A glutamate stands out on one helix of the bacterial Stage V sporulation protein S, the target here. It puts a negative charge at the end of a helical face made largely of small and hydrophobic residues, and the binder, an 86-residue miniprotein, is modelled against that face.

Target sequence: MTILKVASDSKPASVAGALLAALEKEDEVALQAIGAGAVNQAIKAIASARNFITSDEVDLITIPAFVDVEIDGENRTAMRLIVETREKEQSIEEDVELEKVEEDTKEPDNLEII

Starting binder: SAEAEAEYERLFQEALRLAQEVAKIRREKGEDKEDDDSEEAFLLEAYLGFILLSAQAGGAKGAAKFISLNKMKEIVQLFKKYLAEQ

Here is the predicted structure of the unmutated complex.
Amino acid sequence: MTILKVASDSKPASVAGALLAALEKEDEVALQAIGAGAVNQAIKAIASARNFITSDEVDLITIPAFVDVEIDGENRTAMRLIVETREKEQSIEEDVELEKVEEDTKEPDNLEII
Amino acid sequence: SAEAEAEYERLFQEALRLAQEVAKIRREKGEDKEDDDSEEAFLLEAYLGFILLSAQAGGAKGAAKFISLNKMKEIVQLFKKYLAEQ
Repeated sequence: MTILKVASDSKPASVAGALLAALEKEDEVALQAIGAGAVNQAIKAIASARNFITSDEVDLITIPAFVDVEIDGENRTAMRLIVETREKEQSIEEDVELEKVEEDTKEPDNLEII
Repeated sequence: SAEAEAEYERLFQEALRLAQEVAKIRREKGEDKEDDDSEEAFLLEAYLGFILLSAQAGGAKGAAKFISLNKMKEIVQLFKKYLAEQ
């Protein structure tokens, strides 16, 4: 399994491209991140890769896991985001994108109901 | 179809050739180290990495798993646009 190390200053776009290229040859690829900033970039990379995919047949899922790693003789806990391809379910899915525009007041505390 | 497959292969090879030129110019100008949050910079970075690494992974057949023929045409045009602006 290919493991792509993600840092807090990694570019999500570059990681997304590398992730997809690695998934061409492997069923599973991991993004490994230590710390909140790196985890944020890794999640952004996965989301970006999903937007990059234009096939109607494939999507990505991720399964987060903790892993212990040794850095300079010291044990650290990393987040390992295991990414897999899966079939996209076209026969059941509806177009649920609503074209509502609520742009007059943008607040960071606006929580969307999913 | 065999025709679509052959066209995809040609487009992928063209995209790869252009990506190598784009990457070279960006490296020479230091643009590969710049922080640019625009959608254009994002798409350029993502496509560049994908094409260059796909050539060493699954090639055109691997790339076709994720990227449609129409999108590959768009990638080629994006690289051509970048090169024309240099």

Both the structures and the outcomes are computed rather than measured, with each shift in binding reflecting how a prediction rates that variant's interface.

The glutamate is target E24, which hydrogen-bonds to binder S54 and to the backbone of binder G58 and A63. The binder's second helix runs along the target from K11 to K25. Its third helix and the following loop meet target L20, L23 and the stretch from F52 to S55. Each mutant is made from the parent, the best design so far, and replaces it only by outperforming it.

## Mutant 1: S68F

S68F is expected to hurt binding badly. Binder S68, in the loop after the third helix, hydrogen-bonds to target T54 through both backbone and side chain. Phenylalanine keeps the backbone bond and rests against target T54 and S55, but it has no hydroxyl. A large ring seems a poor exchange for a hydrogen bond on this polar loop.

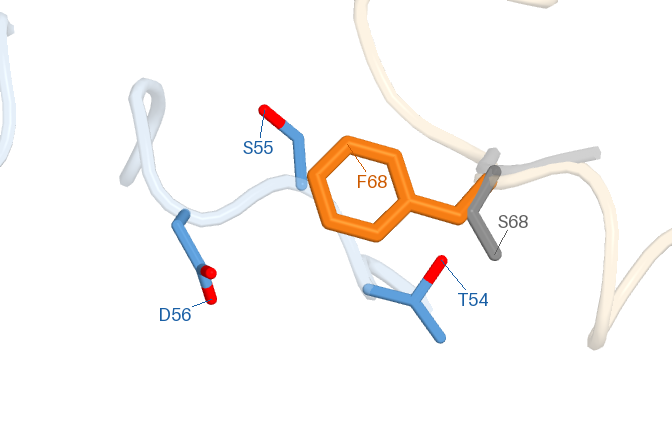
S68F beside target T54, S55 and D56, with the old side chain in gray, the new one in orange and target residues in blue. Only one of the repeated predictions is pictured each time, with dashes for its possible hydrogen bonds; the text follows the consensus of the predictions, so the two can differ.

## Mutant 2: E34K

In silico, E34K underperforms the parent. This binder loop residue bonds to target K11 through its backbone, before and after the change, and binder F66 even adds a backbone hydrogen bond to target T54. The likely cost is electrostatic, since a positive charge replaces a negative one near the target's lysine.

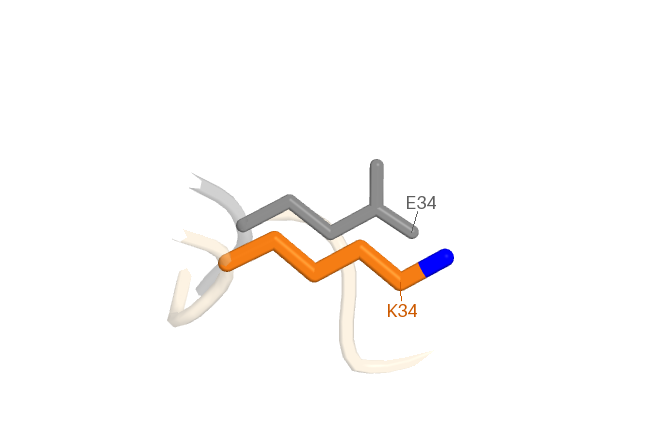
E34K in a binder loop, with no target residue near enough to be drawn.

## Mutant 3: A57S+F66H

The double change A57S+F66H underperforms by a wide margin in silico. In the parent, A57 on the second helix touches target K25. F66, on the third, nestles among target L20, L23, E24, I53, V58 and T85, while its backbone pairs with that of target T54 and S55. The mutant cannot be placed reliably on the target, so its contacts are unknown. A polar histidine in a mostly hydrophobic pocket is the natural suspect, but this pair cannot separate the two changes.

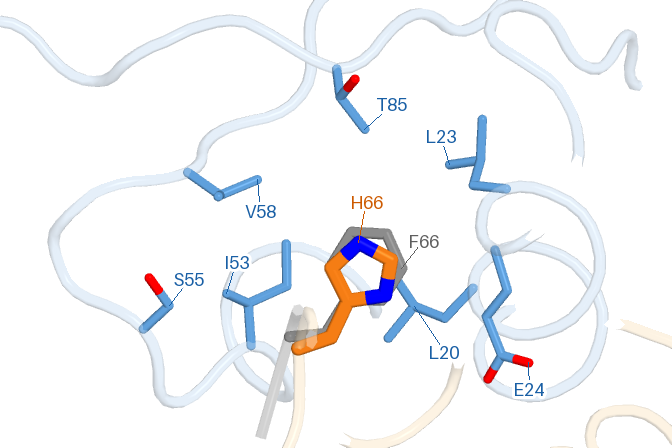
F66H among target L20, L23, E24, I53, S55, V58 and T85.

## Mutant 4: E45R

E45R is expected to help, and this mutant becomes the parent. On the binder's second helix, E45 lies against target K11 and hydrogen-bonds to target S14. Arginine keeps the K11 contact and gives up the bond. Nearby, binder D35 gains a salt bridge to K11, while binder E34 loses its backbone bond to it. Simple charge matching would argue against an arginine beside a lysine, so the benefit may be indirect, arising from the new salt bridge.

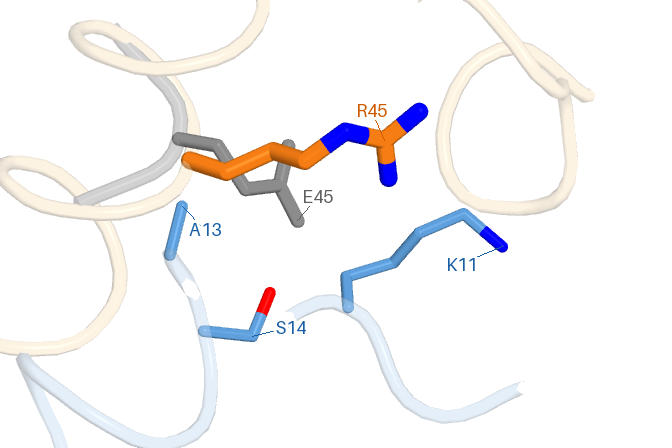
E45R next to target K11, A13 and S14.

## Mutant 5: F66Q

With F66Q, the design severely underperforms in silico. The parent's ring sits among target L20, L23, I53 and V58, whereas the glutamine mutant has no dependable modelled position on the target. A flexible, polar amide probably cannot replace an aromatic ring among these side chains. Here the loss can be assigned to binder position 66 alone.

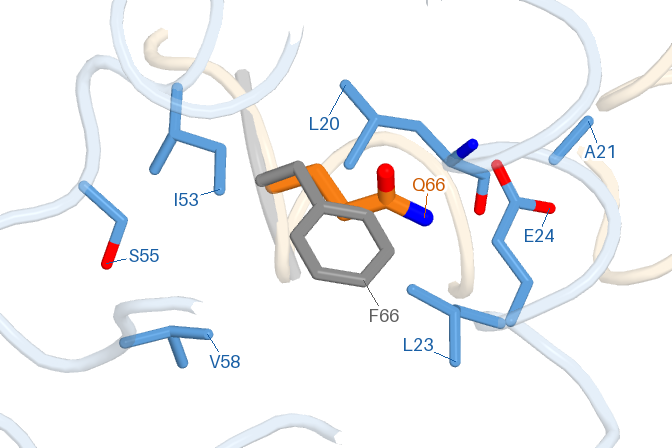
F66Q, laid onto the parent's pose, with target L20, A21, L23, E24, I53, S55 and V58.

## Mutant 6: R45K

R45K is expected to hurt, so arginine stays. Binder R45 lies against target K11, which lysine only grazes, and binder F42 also loses its contact with target S48. Positive charge alone therefore seems insufficient at position 45. Arginine's longer reach and broad, flat end may fit this edge of the site better.

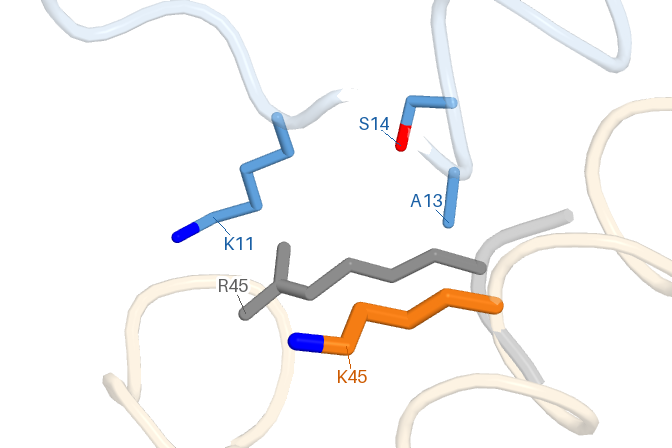
R45K with target K11, A13 and S14.

## Mutant 7: F42I

The F42I mutant outperforms the parent in silico and takes its place. F42, on the binder's second helix, contacts target A13 and S48. Isoleucine merely brushes A13, and binder R45 loses its packing against target K11. The contacts do not explain this gain.

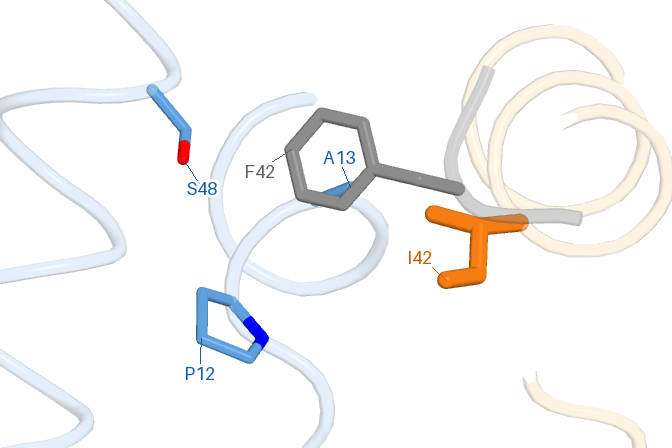
F42I near target P12, A13 and S48.

## Mutant 8: I42F+G49T

Together, I42F+G49T are expected to help, and both are carried forward. The restored F42 meets target P12, A13 and S48. Further along the binder's second helix, G49 has no consistent target contact, but threonine hydrogen-bonds to target S14 and fits against S14, G17 and A18. Binder E34 regains its backbone bond to target K11, and binder R45 again lies against that lysine despite their like charges.

This mutant differs from mutant 4 only by G49T and ranks above it, which points to the threonine. Its hydroxyl and methyl plausibly fill a gap over the target's small residues. Whether the return to phenylalanine adds anything is unresolved.

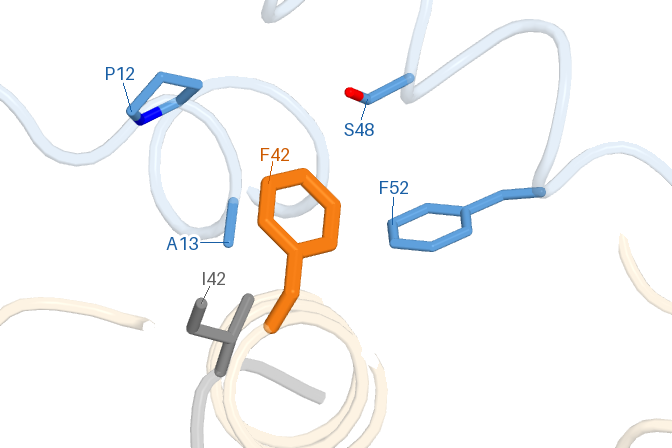
I42F with target P12, A13, S48 and F52.

## Mutant 9: A63Y

A63Y underperforms in silico. The backbone of A63, in the binder's third helix, hydrogen-bonds to target E24, while tyrosine makes no lasting target contact. Binder G58 also loses its bond to E24, and binder K65 shifts its bond from the backbone of target E24 to that of L23. New packing between binder F50 and E24 does not compensate. The bulky ring probably disturbs the close fit of binder backbone around the glutamate.

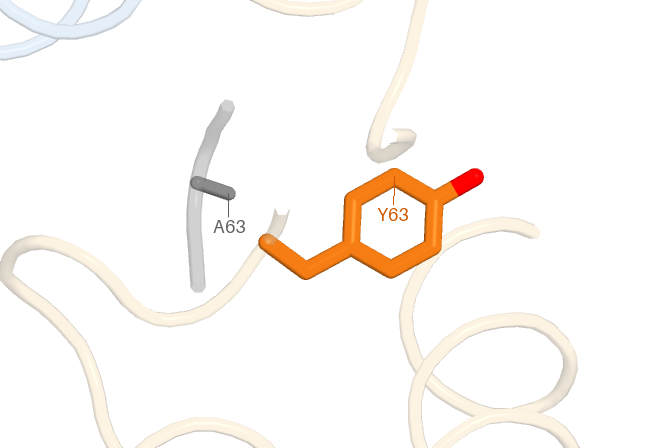
A63Y, with the parent laid onto the mutant's pose and no target residue close enough to be drawn.

## Mutant 10: F66E

F66E is expected to hurt a great deal. Of the target residues that surround the phenylalanine, glutamate reaches only L23 and T85, and the backbone bonds to target T54 and S55 disappear. Binder F50 gains contact with target E24, but binder G58 and A63 lose their backbone bonds to it, as binder S68 does with T54. Burying a charge in this pocket is likely costly enough to unsettle the neighboring contacts.

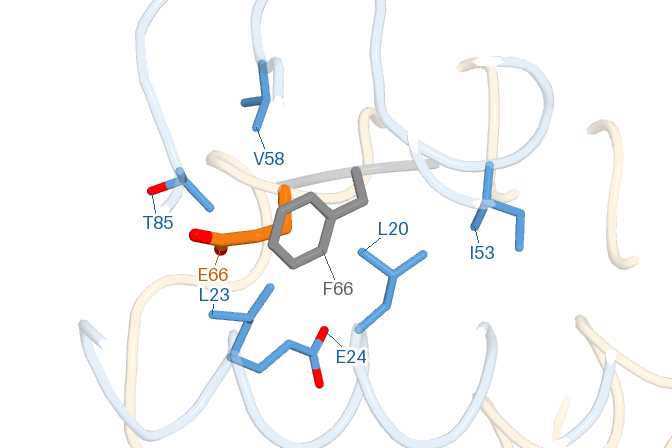
F66E among target L20, L23, E24, I53, V58 and T85.

## Mutant 11: F66V

Compared with the parent, F66V underperforms in silico. Valine touches target L23, E24 and I53 but misses L20, V58 and T85, and the backbone bonds to T54 and S55 are gone. Binder A57, K65 and S68 also lose interactions, although binder K71 picks up target F52. The penalty is milder than with glutamine or glutamate, suggesting that hydrophobic character does part of the job and that size and shape do the rest.

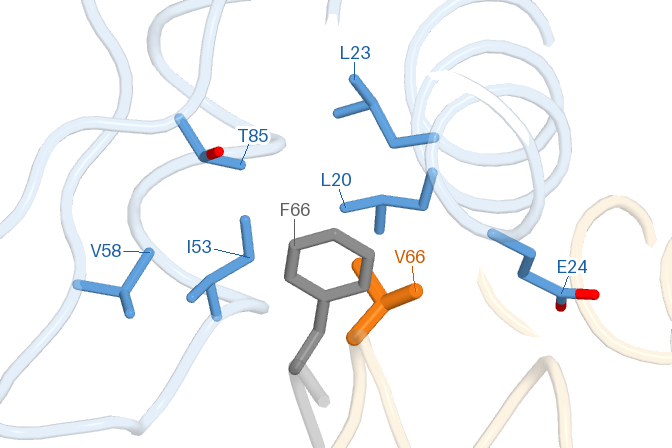
F66V surrounded by target L20, L23, E24, I53, V58 and T85.

## Mutant 12: A57E

A57E is expected to make little difference, and the parent keeps alanine. At the end of the binder's second helix, A57 touches target K25. Glutamate adds contact with target A21 and A22 and a backbone hydrogen bond to K25, but forms no salt bridge. Added contacts need not improve predicted binding.

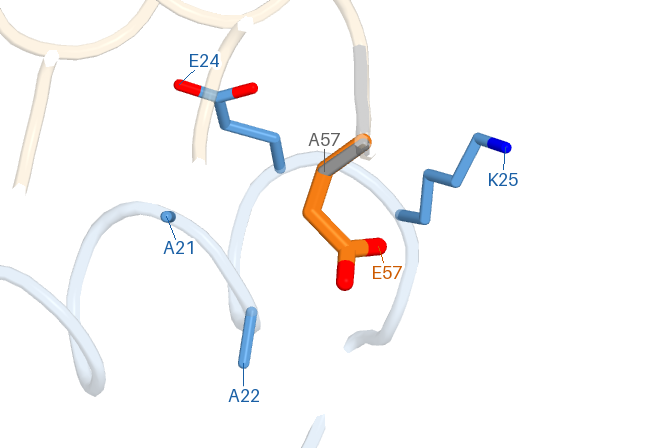
A57E beside target A21, A22, E24 and K25.

## Mutant 13: K33F

In silico, K33F is about level with the parent and is not kept. Whether lysine or phenylalanine, this binder loop residue only skims target K11. It probably engages the target too little for its chemistry to matter.

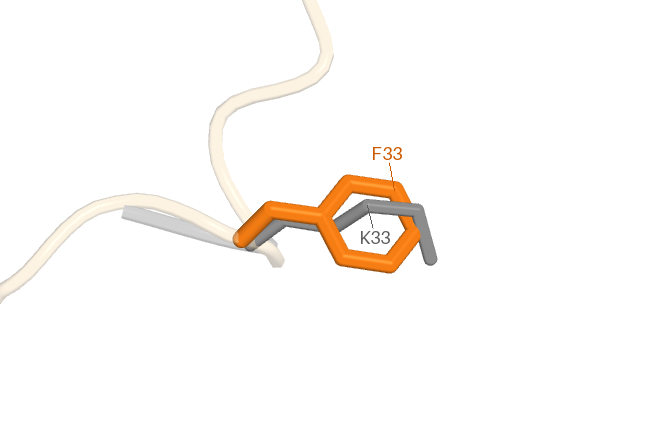
K33F in a binder loop, with no target residue within drawing range.

## Mutant 14: L53R

L53R is expected neither to help nor to hurt appreciably, so leucine remains. Both side chains rest on target A18 from the binder's second helix. The hydrocarbon stem of arginine may stand in for leucine while its charged end stays in water.

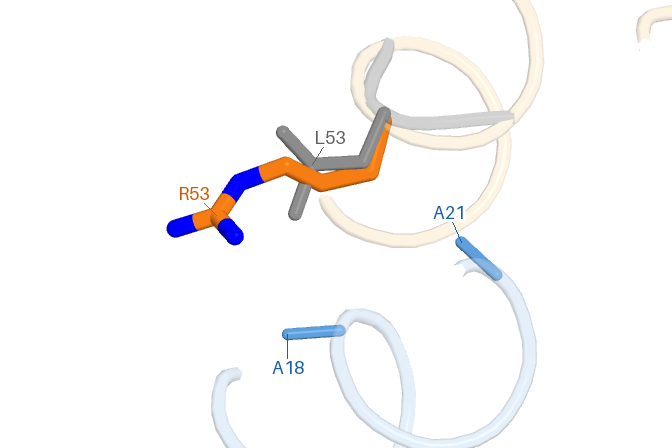
L53R near target A18 and A21.

## Mutant 15: L53A+K71Q

The pair L53A+K71Q roughly matches the parent in silico, and neither change is retained. Alanine gives up the contact with target A18 and only brushes A21. On the binder's fourth helix, glutamine lies against target T54 as lysine does, while binder F66 loses a backbone bond to T54. Both positions appear tolerant, although opposing effects could be cancelling.

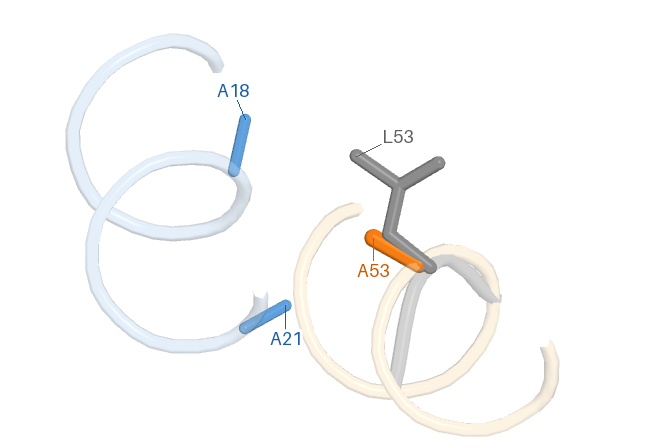
L53A with target A18 and A21.

## Mutant 16: D35G

D35G is expected to be roughly neutral, leaving the parent in place. Glycine removes this binder loop's salt bridge to target K11. The backbone bonds from binder E34 to K11 and from binder F66 to target T54 also lapse. The salt bridge thus looks dispensable in this parent, which casts doubt on it as the explanation for E45R.

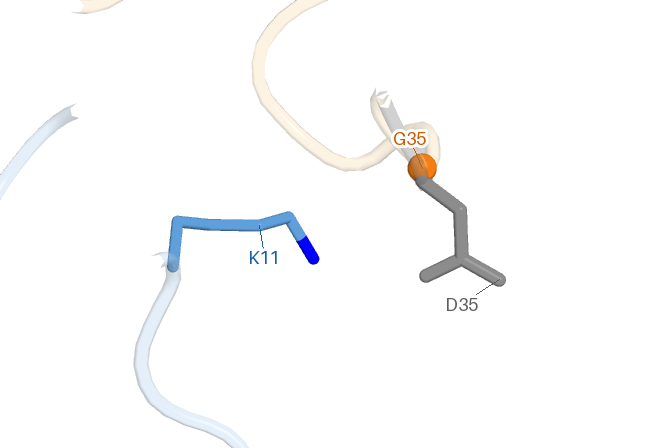
D35G beside target K11.

## Mutant 17: S54N

S54N underperforms heavily in silico. Serine, on the binder's second helix, hydrogen-bonds to target E24, and so does asparagine, so the contacts alone do not account for the loss. Perhaps the larger amide crowds the place where binder G58 and A63 also approach the glutamate.

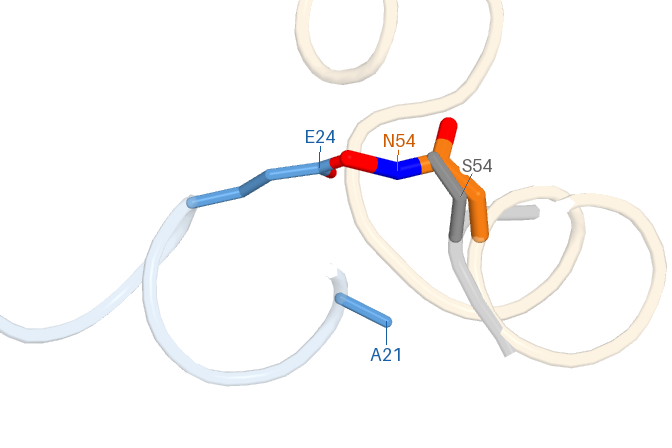
S54N next to target A21 and E24.

## Mutant 18: I67L

With I67L, the design performs about as well as the parent in silico, and isoleucine stays. In the loop after the binder's third helix, I67 leans on target F52, whereas leucine makes only glancing contact with F52, I53 and T54. Binder F50 gains contact with target E24, and binder F66 loses a backbone bond to T54. Either hydrophobic shape seems acceptable.

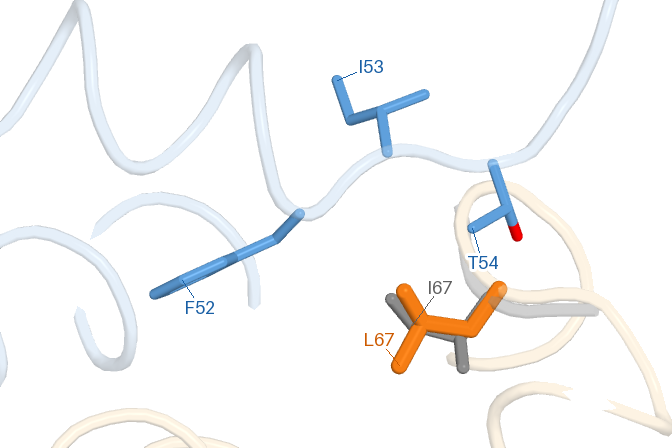
I67L alongside target F52, I53 and T54.

## The final design

The best design is mutant 8, which differs from the start by E45R+G49T and far outperforms it in silico.

Final binder: SAEAEAEYERLFQEALRLAQEVAKIRREKGEDKEDDDSEEAFLLRAYLTFILLSAQAGGAKGAAKFISLNKMKEIVQLFKKYLAEQ

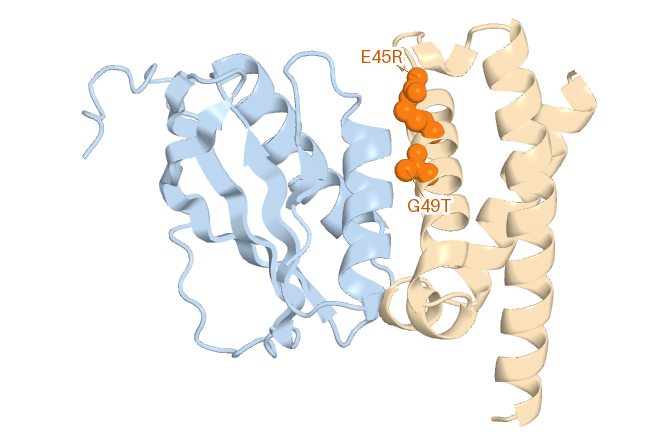
The whole final complex, with the target in pale blue, the binder in pale orange and the side chains that differ from the start, R45 and T49, as orange spheres.

## What this target wants

The predictions favor a large hydrophobic ring at binder position 66, filling the pocket lined by target L20, L23, I53, V58 and T85. Valine falls short there, and glutamine and glutamate fare much worse. Around that anchor they favor small residues: binder S54 and A63 at target E24, and binder S68 at target T54. The larger side chain tried at each is expected to hurt, even when a hydrogen bond survives.

Toward the other end of the site, the predictions favor threonine at binder position 49, over target S14, G17 and A18, and arginine rather than glutamate or lysine at binder position 45. Binder position 42 accepts either hydrophobic residue tried, with isoleucine ahead in the only direct comparison, while lysine at binder position 34, near target K11, is best avoided. Binder positions 33, 35, 53, 57, 67 and 71 tolerate the changes tried. Predicted binding depends mainly on a filled hydrophobic pocket, uncrowded hydrogen bonds beside it and a close fit over the small residues of the target's helix.